Engineer: The target is a stress-response A/B barrel domain-containing protein from Pleurotus ostreatus.

Target sequence: MTYIHFALSKFKPEVDAAAKDAIFQKAGELVKQLDVPGLIRVHAGPPADPTYAGGYEFALTAEFEDIRGFQAYLPHPAHIKLLKLTKGLTIPSSLISYQIDTSKKVAAKL

Starting nanobody, numbered sequentially: EVQLVESGGGLVQAGGSLRLSCAASGSTPNTFEMGWYRQAPGKQRVVVASIIIDGDTDYSNSVKGRFTISRDNAKNTVYLQMNSLKPEDTAVYYCWLEDLLGREYWGQGTQVTVSS

Structure prediction before any mutation:
């Protein structure tokens, strides 16, 4: 049973490719600093194939043993640094923040 | 649900001072950033000052040295001390908050009018 967090965002048009690459490299370093109890895995980066990404250019996913890990992640210094890294460079209205709690039952047909 | 409650606006003479306050109430989110935007008649809403959870501040060039932003994390409240006010500071001032999930919240705004 796990709790899975997704965050997706679009960069503003004036952010060039070199700036995006620097953000991706730094984000990769910062996620390794997440020493959150119950963190199972975390990844952050650009889409592997942008064709189907709906214009989204940056995603983070983090999986925790339960919601307590996610709650500890939110104020964690590495997460704050990730927020500072992208501050002012993303389109605020584009943000998707979405969580799946795999301990909850979901209907077989949706 | 977060509500932002602004206070401290009003009419003041040029060279005077005002202190704006904004408290976040209701379901209090984990706050990343709080701040103030303003909108003068016929203009776009623009940033005035902001402060993030670690205390870092940012100011627009037009208010640097005159305005000071601060926050009280225990009260989940942001303050804007506005000194040496000028007629061009006349605007509706909006409190703004971004939580740690990146969600934005806005106050209804408070009028500041600076007379010459």

Analyst: Every structure and binding outcome here is computed, not measured.

Engineer: The first step is F32Y/L101I. The binder's F32, in CDR1, touches target helix residues I80, L83 and K84, while its L101, in CDR3, touches F70 and L74. Does the variant outperform the starting design?

Analyst: No, it is predicted to underperform. Y32 keeps only L83, while I101 keeps both partners and adds a backbone hydrogen bond to target S97. Binder E104 also loses target P92. Either mutation could be responsible.

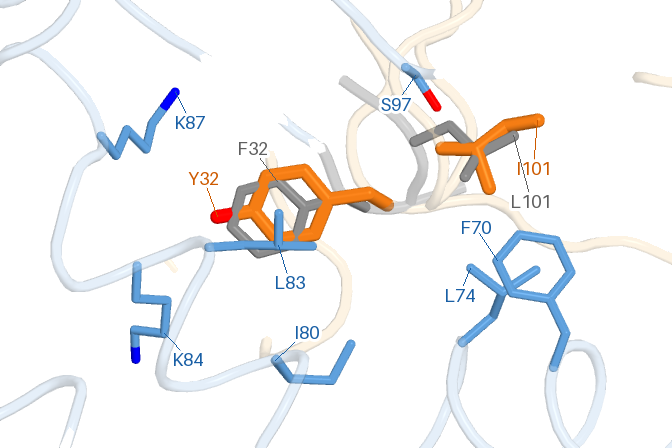
F32Y/L101I near target F70, L74, I80, L83 and K84, with old side chains gray, new ones orange and target residues blue. In every panel, a dashed line is a polar contact in that particular model; the text goes by what most predictions agree on, which may be fewer bonds.

Engineer: D54Q changes a CDR2 residue that forms a salt bridge with target K84. Which binds more tightly, the variant or the starting design?

Analyst: The starting design, by prediction. Q54 hydrogen-bonds to K84 and touches target I80, but a neutral amide probably cannot make up for the lost charge pair.

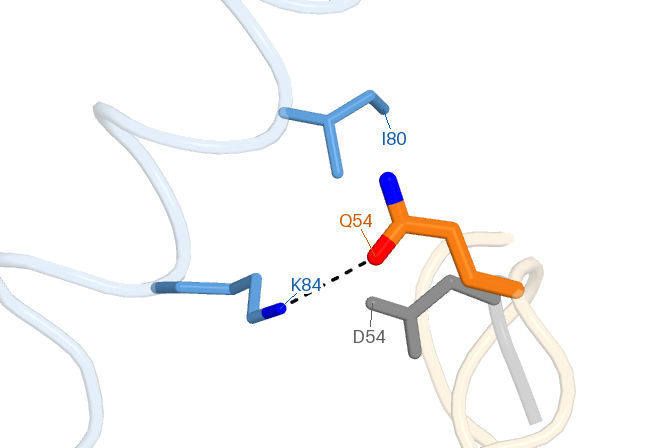
D54Q beside target I80 and K84.

Engineer: L101W enlarges the residue against target F70 and L74. Should it be avoided?

Analyst: Yes, predicted binding drops. W101 keeps both contacts and reaches target Q99, so its bulk may simply fit less well.

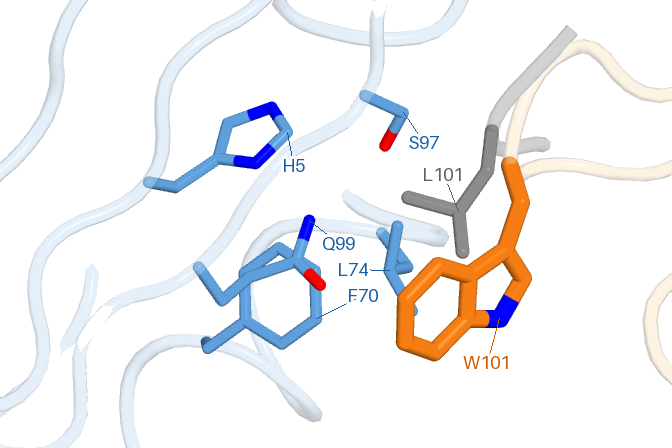
L101W among target F70, L74 and Q99.

Engineer: L100F alters a CDR3 residue resting on target L74 and P75. Stronger binder, weaker binder or no change?

Analyst: Stronger in the prediction, so it carries forward. F100 adds target H79 and I80, although binder E104 loses P92. The broad ring seems to cover this largely nonpolar surface better.

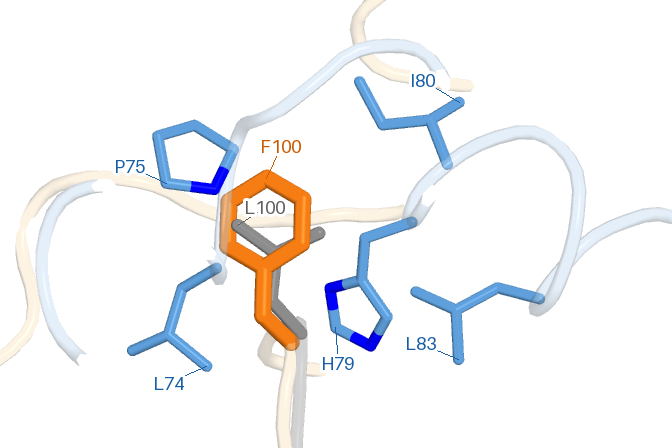
L100F with target L74, P75, H79 and I80.

Engineer: D56T replaces CDR2's other salt bridge to target K84. Is that an improvement on the best design so far?

Analyst: No, a predicted regression. T56 offers K84 only a hydrogen bond. As at binder position 54, the negative charge appears to matter.

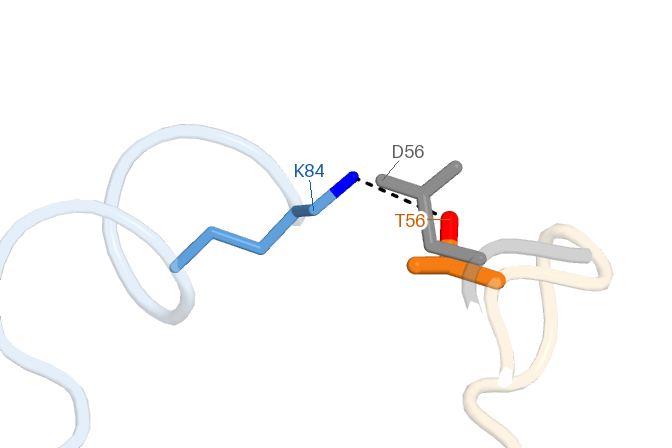
D56T beside target K84.

Engineer: E104D shortens a CDR3 residue that now has no lasting target contact. Does it disrupt association?

Analyst: No, modelled association is unaffected. D104 makes no lasting contact either, and E104 stays.

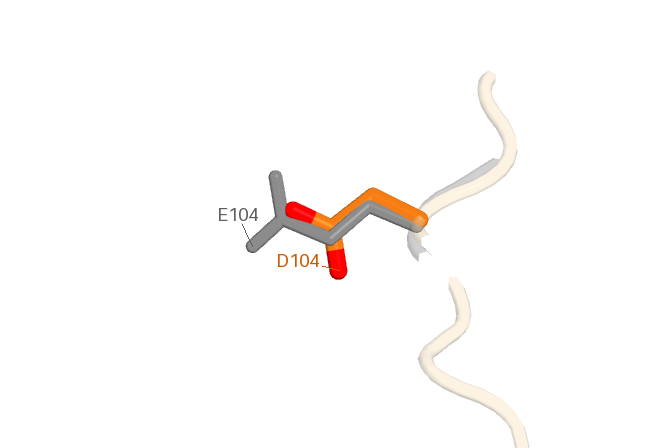
E104D, with no target residue close enough to draw.

Engineer: D54G/L101G removes the side chains that pair with target K84 and lie against F70 and L74. Does it outperform the best design so far?

Analyst: No, it is predicted to do far worse, and cannot be placed reliably on the target. Losing a salt bridge and a hydrophobic anchor together is a plausible cause, though their shares are unknown.

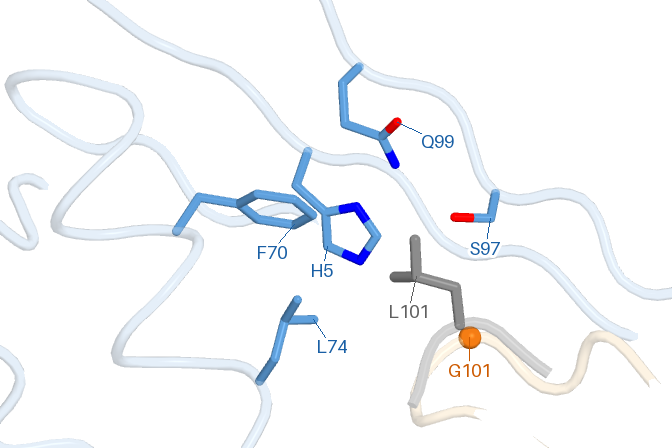
L101G, laid onto the earlier design's pose, near target F70 and L74.

Engineer: W96D/G102M changes two CDR3 residues. W96 has no stable target contact, and G102 only grazes target L95. Which binds more tightly, this or the best design so far?

Analyst: The best design so far, in the model. M102 gains contact with target L83 and L95, and D96 stays off the target, so contacts don't explain the loss. W96 might support the binder's own structure, but neither mutation is isolated.

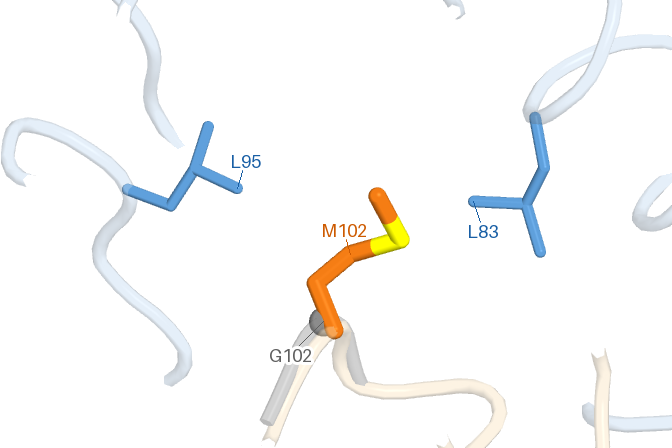
G102M with target L83 and L95.

Engineer: I53V trims a CDR2 residue that leans on target I80. Should it be avoided?

Analyst: Not necessarily; it is predicted to be neutral. V53 still reaches I80, so the extra carbon seems dispensable. I53 stays for now.

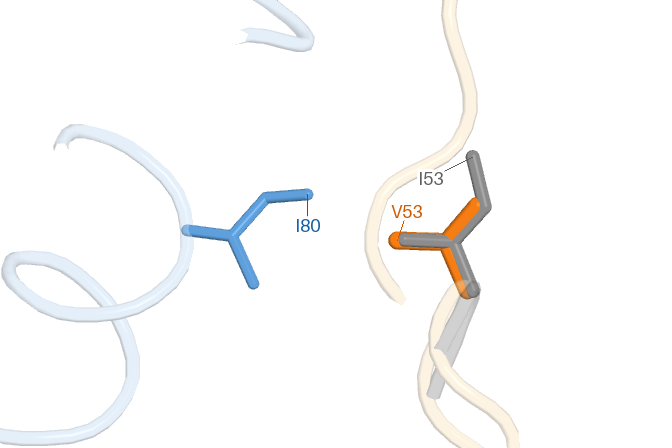
I53V against target I80.

Engineer: Now L101I alone, at the contact with target F70 and L74. Stronger, weaker or unchanged?

Analyst: Weaker, as computed. I101 merely brushes target F70, L74, L95 and S97. Branching next to the backbone probably suits this spot less well than leucine's shape does.

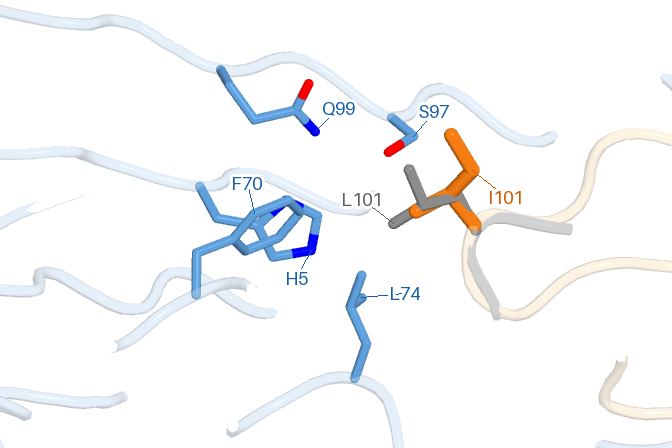
L101I near target F70, L74 and S97.

Engineer: I53N/F100I changes the residue on target I80 and the ring spanning L74, P75, H79 and I80. Does binding improve?

Analyst: No, the prediction is a large regression, with no dependable binding pose. A polar amide beside I80 and the missing ring could each contribute.

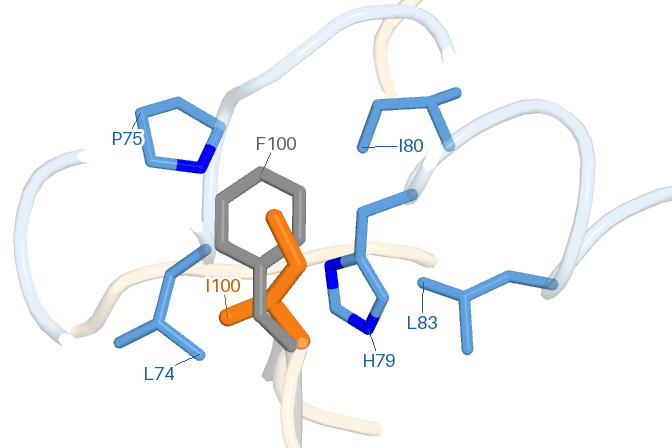
F100I near target L74, P75, H79 and I80.

Engineer: I53V/G102W changes the contact with target I80 and the glycine skimming target L95. Does it disrupt association?

Analyst: No, it is predicted to promote association, and both mutations carry forward. V53 keeps I80, while W102 lies against target A7, L83, L95 and I96. Since I53V alone is neutral, the gain probably comes from tryptophan filling hydrophobic space between strand and helix.

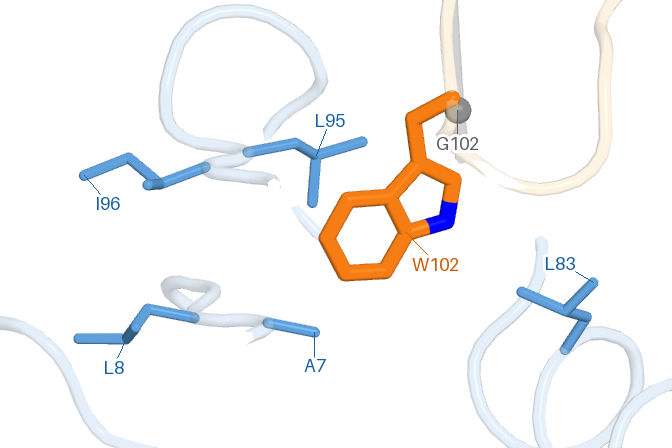
G102W among target A7, L8, L83, L95 and I96.

Engineer: I52Y alters a CDR2 residue lying along target K84 and K87. Does it outperform the best design so far?

Analyst: No, they are predicted to perform alike, so I52 stays. Y52 keeps only K84, but binder F32 gains target I80 and binder E98 forms a salt bridge with K87, perhaps offsetting the loss.

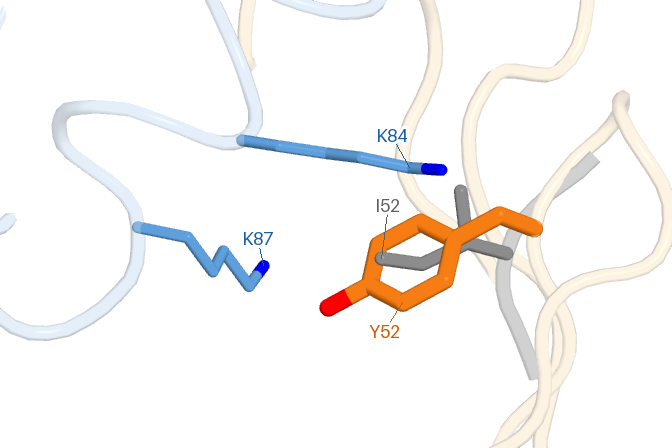
I52Y beside target K84 and K87.

Engineer: P29S/T57I changes CDR1 and CDR2 residues with no persistent target contact. Which binds more tightly, the variant or the best design so far?

Analyst: The variant is predicted to, and both mutations are kept. Neither new residue engages the target, and binder F100 loses contact with target H79 and L83, so the contacts leave this gain unexplained.

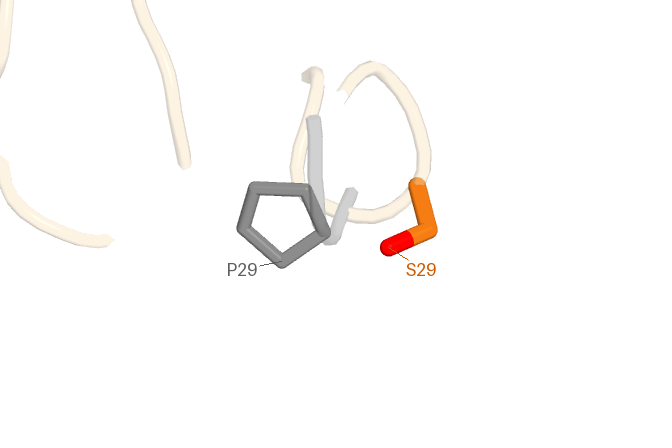
P29S, with no target residue near enough to show.

Engineer: F100I alone replaces the ring now touching target L74, P75 and I80. Should it be avoided?

Analyst: Yes, predicted binding drops sharply. I100 touches L74, H79 and L83, giving up P75 and I80. Binder I52 also loses target K84, while F32 gains I80. A compact, branched side chain apparently cannot stand in for the flat ring.

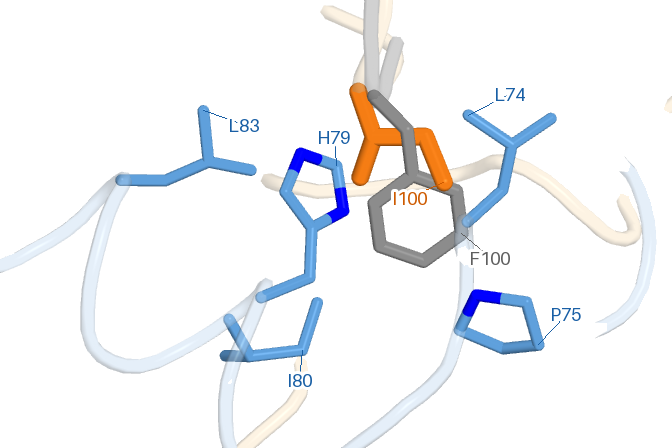
F100I with target L74, P75, H79, I80 and L83.

Engineer: F100L/W102G restores two starting residues. F100 touches target L74, P75 and I80, and W102 touches A7, L8, L83, L95 and I96. Which bin: stronger, weaker or no change?

Analyst: Weaker, by prediction. L100 loses I80, though binder F32 picks it up, and G102 retains only a glancing contact with L95. That fits the earlier gains from aromatics at both positions.

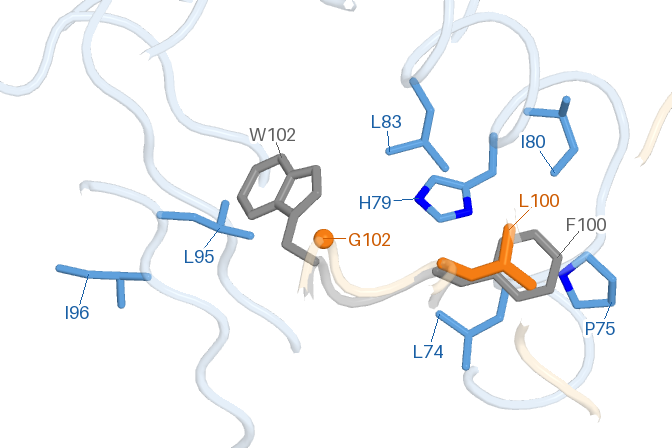
F100L/W102G near target L74, P75, I80, L83, L95 and I96.

Engineer: V53M/L101K changes the residues against target I80 and against F70 and L74. Is it an improvement?

Analyst: No, a large predicted regression, and the binder shifts position. M53 keeps I80, but K101 leaves F70 and L74 for target L95. Binder I52, F100 and W102 lose K87, P75 and A7 respectively, despite new contacts from F32 and D54. A charge at a hydrophobic site is a plausible cause, though M53 may contribute.

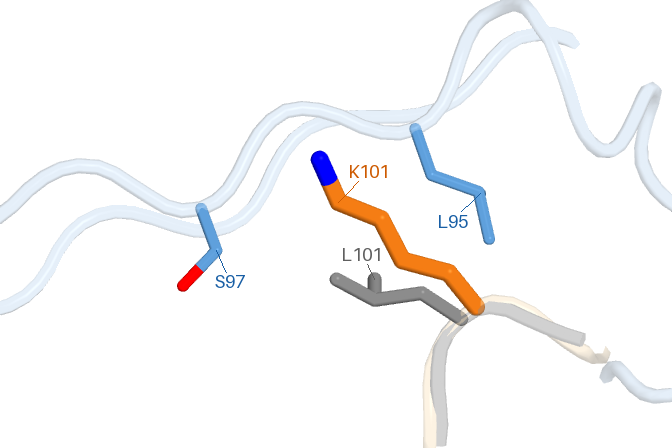
L101K near target L95 and S97, with the old binder laid onto the new pose.

Engineer: Which design is best overall?

Analyst: P29S/I53V/T57I/L100F/G102W, which has a confidently modelled interface and is predicted to bind far better than the start.

Its sequence: EVQLVESGGGLVQAGGSLRLSCAASGSTSNTFEMGWYRQAPGKQRVVVASIIVDGDIDYSNSVKGRFTISRDNAKNTVYLQMNSLKPEDTAVYYCWLEDFLWREYWGQGTQVTVSS

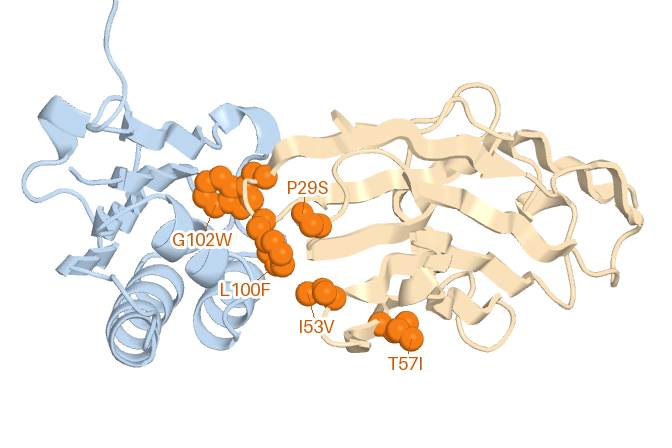
The final complex, with the target pale blue, the binder pale orange and side chains that differ from the start as orange spheres.

Engineer: What does this target want from a binder?

Analyst: The predictions favor a hydrophobic CDR3 with specific shapes: phenylalanine at 100 over target L74, P75 and I80, leucine at 101 against F70 and L74, and tryptophan at 102 against A7, L8, L83, L95 and I96. They also favor acidic residues at binder 54 and 56, both paired with target K84. Binder E33 pairs with target K87 and F32 rests on L83 and K84, though neither is changed alone.

There is some latitude at binder 52, which accepts isoleucine or tyrosine, and at 53, which accepts isoleucine or valine. S29 and I57 are favored together, for no evident reason. The predictions argue against neutralizing either aspartate, putting isoleucine at 100, or replacing L101 with isoleucine or tryptophan. Glycine and lysine at 101 also fare badly, though each appears only alongside another mutation.